# A nanobody against a DUF4394 protein

The surface this nanobody covers is a patch of strands and loops, lined mostly with small side chains, on a DUF4394 domain-containing protein from Euryarchaeota archaeon SM23-78.

The target, possibly one domain of the full protein: MVVVAIDSSNIPRFLLTDANGVLQTFIPGINIATSGNVAVGVASTNVLAANANRRFAVFVNDSAAIIYLFFGTPAVLNQGIRLNALGGAYEINQTCLYTGQVTAIATAVGSNLTVTEG

The starting nanobody: QVQLQESGGGLVQAGGSLRLSCAASGSTIENYDAGWYRQAPGKEREFVAAISSEGYTNYADSVKGRFTISRDNAKNTVYLQMNSLKPEDTAVYYCAVGWPGRPATAYWGQGTQVTVSS

In silico complex, binder last:
């Protein structure tokens, strides 16, 4: 008995293993990412739009104030994901891949959040 | 460019009140977030109160119910009404304004001393 997979064109394919019969799987690399910053206000601020193709995002608080991230809208002070001042960070990745809108709110005017999305 | 000048600080007895003013010049600030921050000797600057361009307000827990931030866009001025003052409110109070959703830029005043005696 042979186990096969079906590709996106409905063609049966043999599974690739190494010499010891270990199944070889591969997650394609990410070859496009954008990086920037967002000045997070004292009311809910848009950080990232929803993106069904998102494979990761990284947020870093580059300010002396606390920033709160929120999955969805609106961001509310003291709720959601707290990014402590000066390097507090959060990563959306393949283990918990949120593709919706991200908003943020800060305790200080002119608070800077760096954002990378791929 | 925005220049900010705080006024209204001084010496007051515990239980008293002061009203701080932050007059802006160089540009109108009606579309900016504004905030008040304070720094006591030997301590880090801390958040006191903030008001968004649309009027949404936030307060530090230590001042809720005692302090009120407001803005008068016709006078290009931000206010902090401080009631029921305590000795621990003694600090230099700074006004700041910033534009949300743009590269992080904040304009700061020079500060005004508030001293609360017991």

All structures here come from modelling, and every binding effect is predicted from them rather than measured. Numbering runs sequentially along each chain, not by an antibody scheme. Each mutant is compared with the parent sequence, meaning the best design so far. Swaps are always in the binder, whose three recognition loops are CDR1, CDR2 and CDR3.

## Across the three CDRs

How do D33L and A34F in CDR1, with A50M in CDR2, affect recognition of the target? Predicted recognition suffers. Neither the starting design nor this bulkier, greasier mutant docks reliably, so contacts cannot explain the decline.

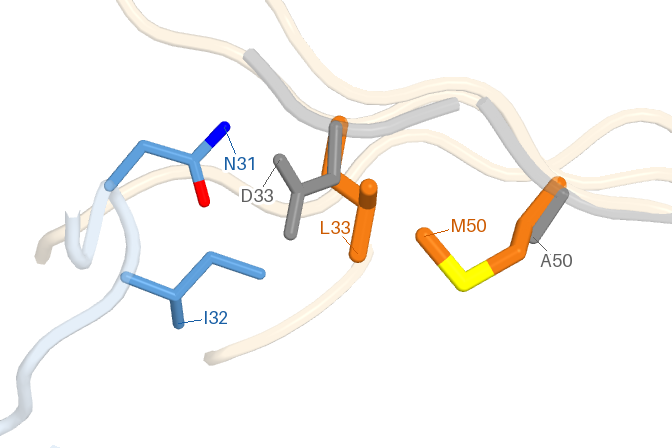
D33L and A50M near target N31 and I32, with old side chains gray, new ones orange and target residues blue. Only one of the repeated predictions is pictured each time, with dashes for its possible hydrogen bonds; the discussion ignores those that don't recur across predictions.

Should we expect G35N, Y56H and A96D, one in each CDR, to boost binding? No, a decline is predicted. All three add polarity, but the placement remains uncertain and no single swap can be blamed.

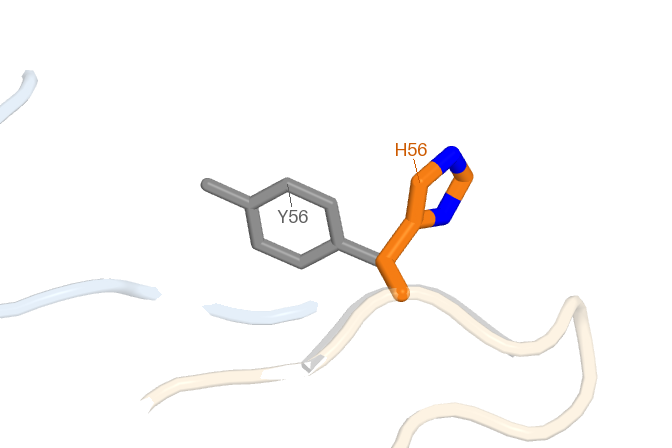
Y56H, with no target residue near enough to draw.

Imagine a mutant carrying D33E, A50S and R102H, again one per CDR. How would its affinity compare? It is predicted to be lower. Once more, there is no dependable complex to interpret.

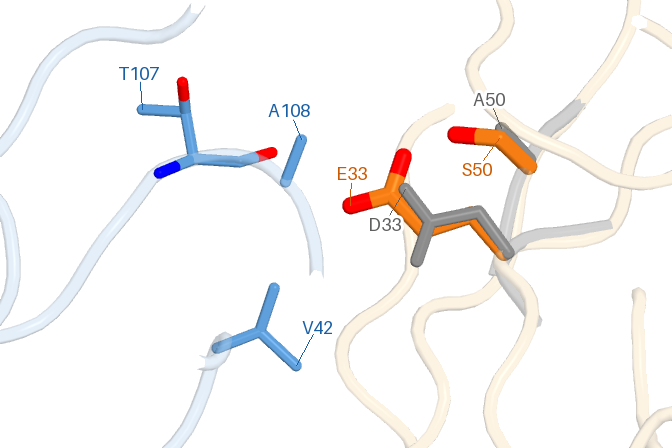
D33E and A50S with target V42, T107 and A108.

Would Y56S in CDR2 help or hurt? It is predicted to help, and a credible binding arrangement emerges. The serine only grazes target A43, so the benefit may come from removing a ring that was in the way. This mutant becomes the parent sequence.

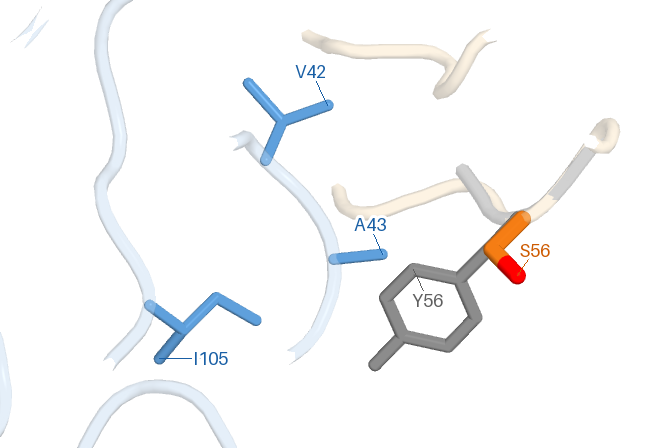
Y56S with target V42, A43 and I105.

## CDR3 and its neighbours

What does A104L in CDR3 do to recognition? Predicted recognition suffers badly. The alanine nestles against target A39, G110 and N112, whereas the leucine mutant has no reliable placement. The space probably fits a methyl group and little more.

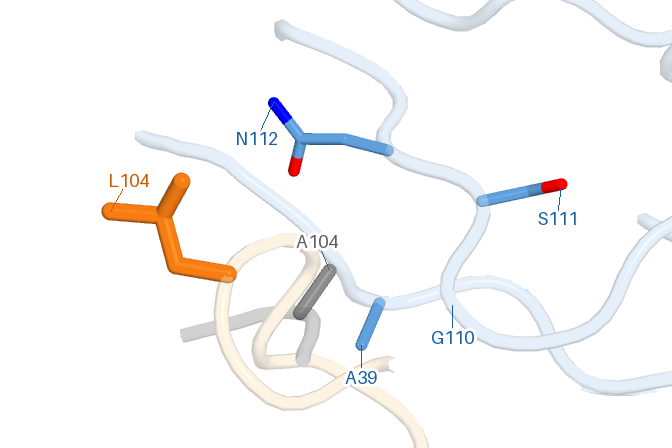
A104L with target A39, G110, S111 and N112.

Are A96I, W99R and R102Y, all in CDR3, likely to strengthen binding? Yes, a large boost is predicted. Where alanine only brushed target V109, isoleucine rests against it, a natural hydrophobic pairing. Position 99 stays at the fringe of target A39. Binder R102 lay against target N37 and V38, hydrogen-bonding to the former's backbone; Y102 instead pairs backbone to backbone with target A39.

Elsewhere, binder D33 gains contact with target V109, and binder F47 shifts from target T107 to A108. Binder N58 gains a hydrogen bond to the target T107 backbone, while binder Y37 loses its own, along with its contact with target A108. Credit cannot be divided among the swaps, and all three enter the parent sequence.

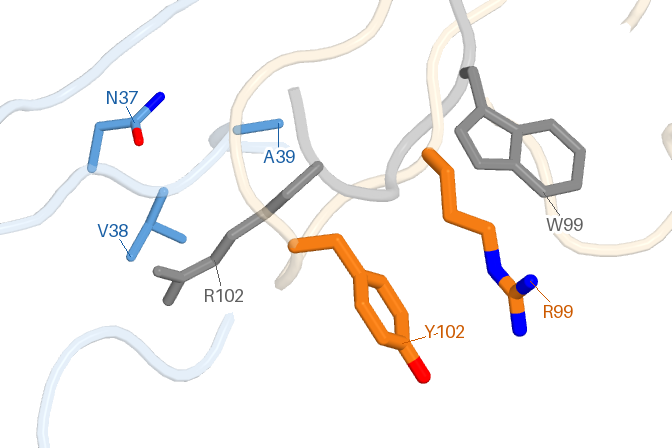
R102Y and W99R with target N37, V38 and A39.

Picture the parent sequence with P100H, P103T and A104Y in CDR3. How would affinity compare? It is predicted to be far lower. Binder P100 sat against target G41, P103 skimmed target N37 and A39, and A104 met target A39 and N112. The mutant docks unreliably, perhaps because losing two prolines loosens the loop or because tyrosine crowds position 104.

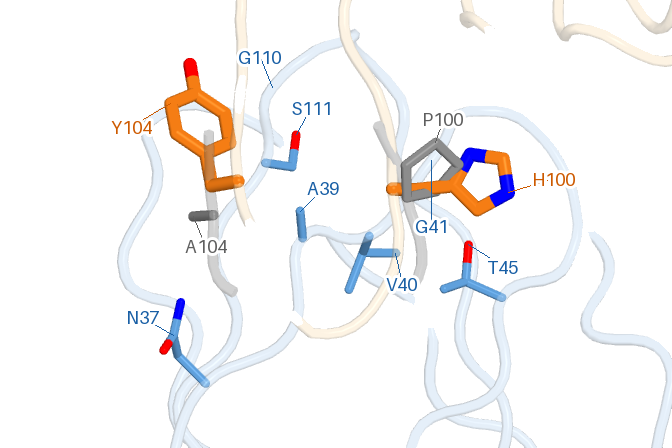
P100H and A104Y with target N37, A39, G41, T45 and G110.

Would S52K in CDR2, with V97T and R99K in CDR3, help or hurt? They are predicted to hurt greatly, leaving no credible complex. The original residues made only glancing contacts: S52 with target V42 and A43, V97 with target V109, and R99 with target A39. Lysine may be too long for position 52, but that swap is not isolated.

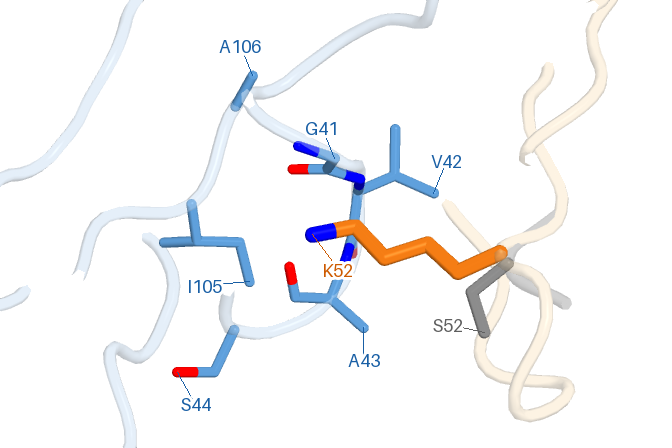
S52K with target G41, V42, A43 and I105.

How does recognition respond to D33L, S52L and G101L, one leucine per CDR? It is predicted to fall sharply, and the placement becomes uncertain. Binder D33 lay against target V42 and V109 and hydrogen-bonded to the V42 backbone, which a leucine side chain cannot do. Binder S52 grazed target V42 and A43, while binder G101 paired with the target A39 backbone. Lost bonding and added bulk could both contribute.

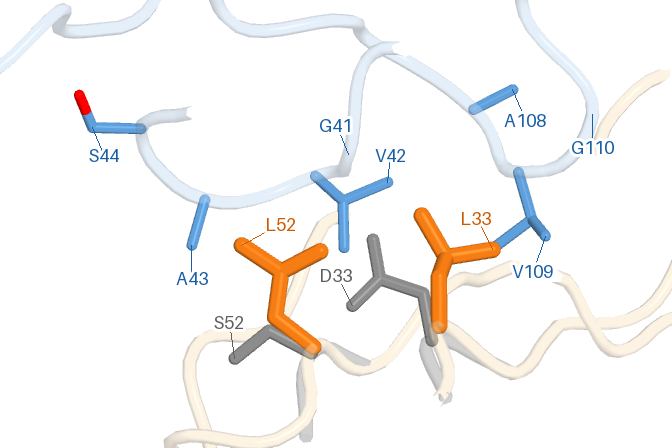
D33L and S52L with target V42, A43 and V109.

Should we expect a boost from A106V in CDR3? No, a decline is predicted. Both side chains merely brush target G110. Binder S52 and Y102 gain contact with target V42 and N37 respectively, but Y102 loses its backbone bond to target A39, and binder A104 leaves target N112. The branched valine seems to nudge the loop out of position.

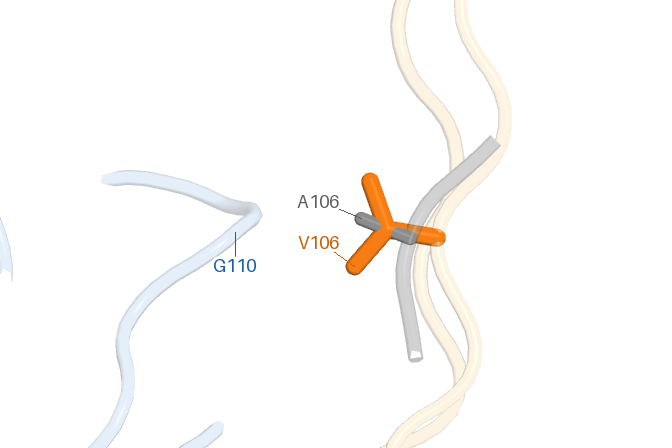
A106V with target G110.

Suppose the only swap is P100M in CDR3. Where does affinity land? Far below the parent sequence's, by prediction. Proline sat against target G41, while the methionine mutant finds no convincing fit. The compact ring probably both suits this surface and holds the loop in shape.

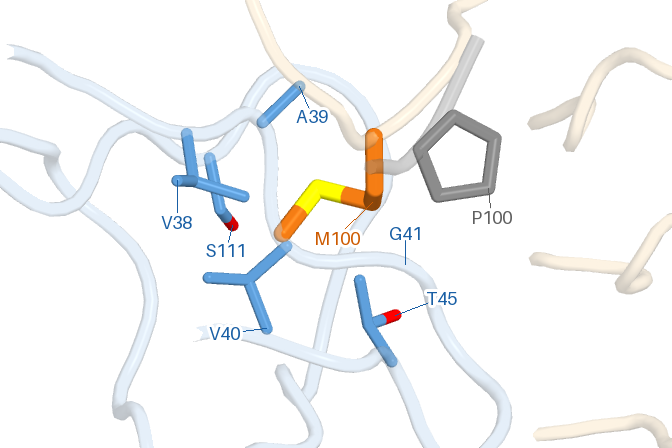
P100M with target A39, V40, G41 and T45.

Would Y102F in CDR3 help or hurt? Neither, really: predicted binding is about the same. Both residues bond to target A39 through the backbone, so the hydroxyl appears dispensable. The parent sequence keeps tyrosine.

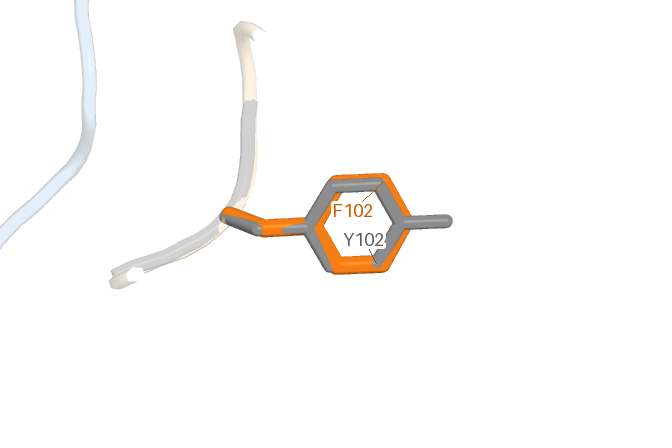
Y102F, with no target residue close enough to show.

## Around target V109

What happens to recognition with D33A alone, in CDR1? It is predicted to suffer greatly, with no trustworthy docking. Alanine lacks the carboxylate to bond with the target V42 backbone and offers less surface to target V42 and V109. Since this swap adds no bulk, the aspartate's own interactions seem to matter.

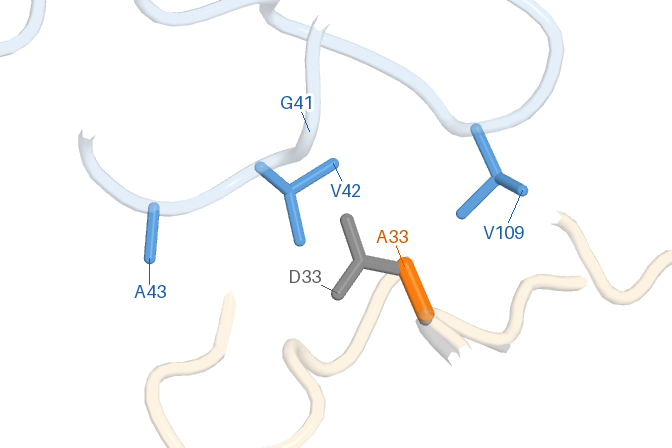
D33A with target G41, V42, A43 and V109.

Is G98S in CDR3 likely to boost binding? Yes, a boost is predicted. Glycine only skimmed target V109, whereas serine also lightly reaches target A39 and G110. It may fill a small gap or steady the loop. Although binder N58 loses contact with target L77, the swap joins the parent sequence.

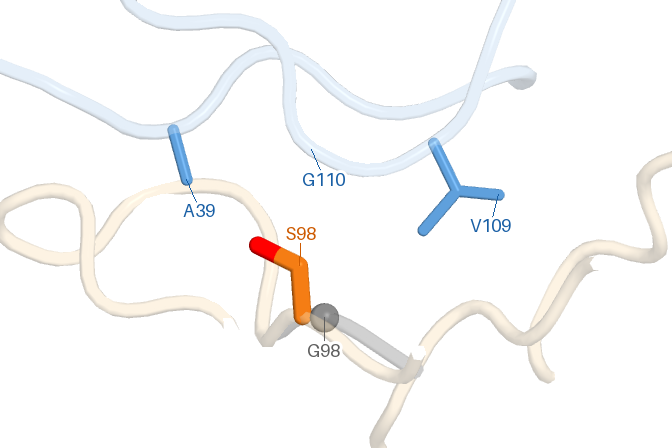
G98S with target A39, V109 and G110.

Imagine changing only I96Q in CDR3. How would affinity compare? It is predicted to be much lower. Both residues lie against target V109, so the explanation is probably chemical: a polar amide is a poor partner for valine and is costly to shield from water.

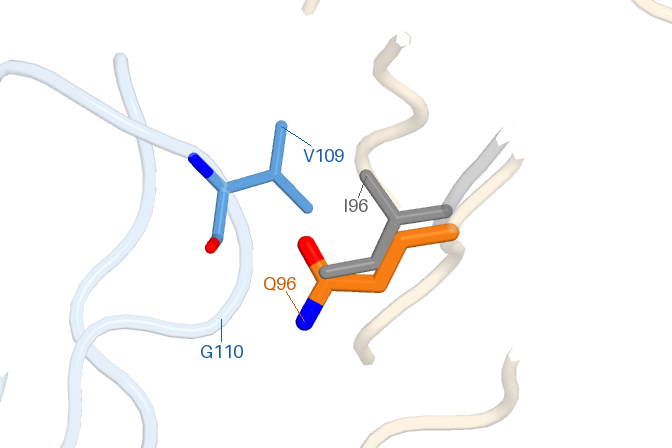
I96Q with target V109 and G110.

## The backbone at target A39

Would Y102W in CDR3 help or hurt? It is predicted to hurt. Tryptophan spreads across target G36, N37, V38 and V115 and hydrogen-bonds to the target V47 backbone. However, the backbone pairing with target A39 disappears, as does binder A104's contact with target N112. The new contacts apparently do not repay those losses, which A106V also incurred.

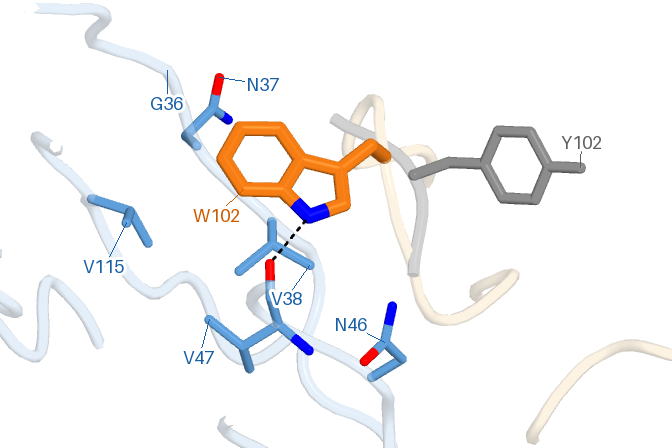
Y102W with target G36, N37, V38, V47 and V115.

How does G101I in CDR3 affect recognition? Predicted recognition drops steeply. Glycine paired with the target A39 backbone, and the isoleucine mutant cannot be placed reliably. Having no side chain probably lets glycine bend and approach closely, which also fits the result for the mutant containing G101L.

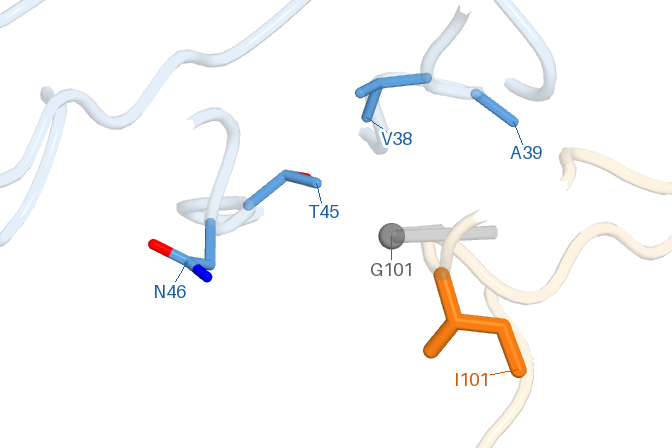
G101I with target V38, A39, T45 and N46.

## What this target wants

The best design carries Y56S, A96I, G98S, W99R and R102Y. It is predicted to bind far better than the start, with moderate confidence in the modelled interface.

Its sequence: QVQLQESGGGLVQAGGSLRLSCAASGSTIENYDAGWYRQAPGKEREFVAAISSEGSTNYADSVKGRFTISRDNAKNTVYLQMNSLKPEDTAVYYCIVSRPGYPATAYWGQGTQVTVSS

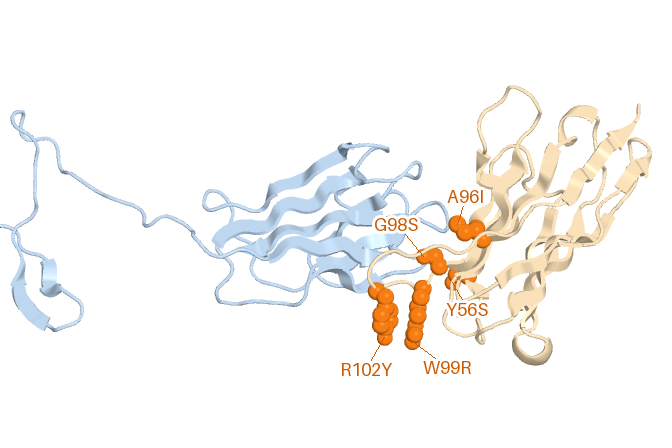
The final complex, with the target pale blue, the binder pale orange and side chains that differ from the start as orange spheres.

The predictions favor a CDR3 that pairs with the backbone of target A39 through binder G101 and Y102, with phenylalanine about as good at 102. They favor keeping proline at binder position 100, against target G41 and T45, and alanine at 104, against target A39 and N112.

Target V109 and V42 form the other anchor. Here the models prefer a hydrophobic side chain such as isoleucine at binder position 96, and aspartate at 33 to bond with the target V42 backbone. Small serines suit binder positions 56 and 98. Further modelled support comes from binder Y37 and N58, bonding to the backbones of target V109 and T107, and from binder F47 and A50, resting against target A108 and V42.

The predictions argue against extra bulk at binder positions 100, 101, 104 and 106, tryptophan at 102, glutamine at 96 and alanine at 33. On this surface, they favor close fit and backbone hydrogen bonds over larger side chains.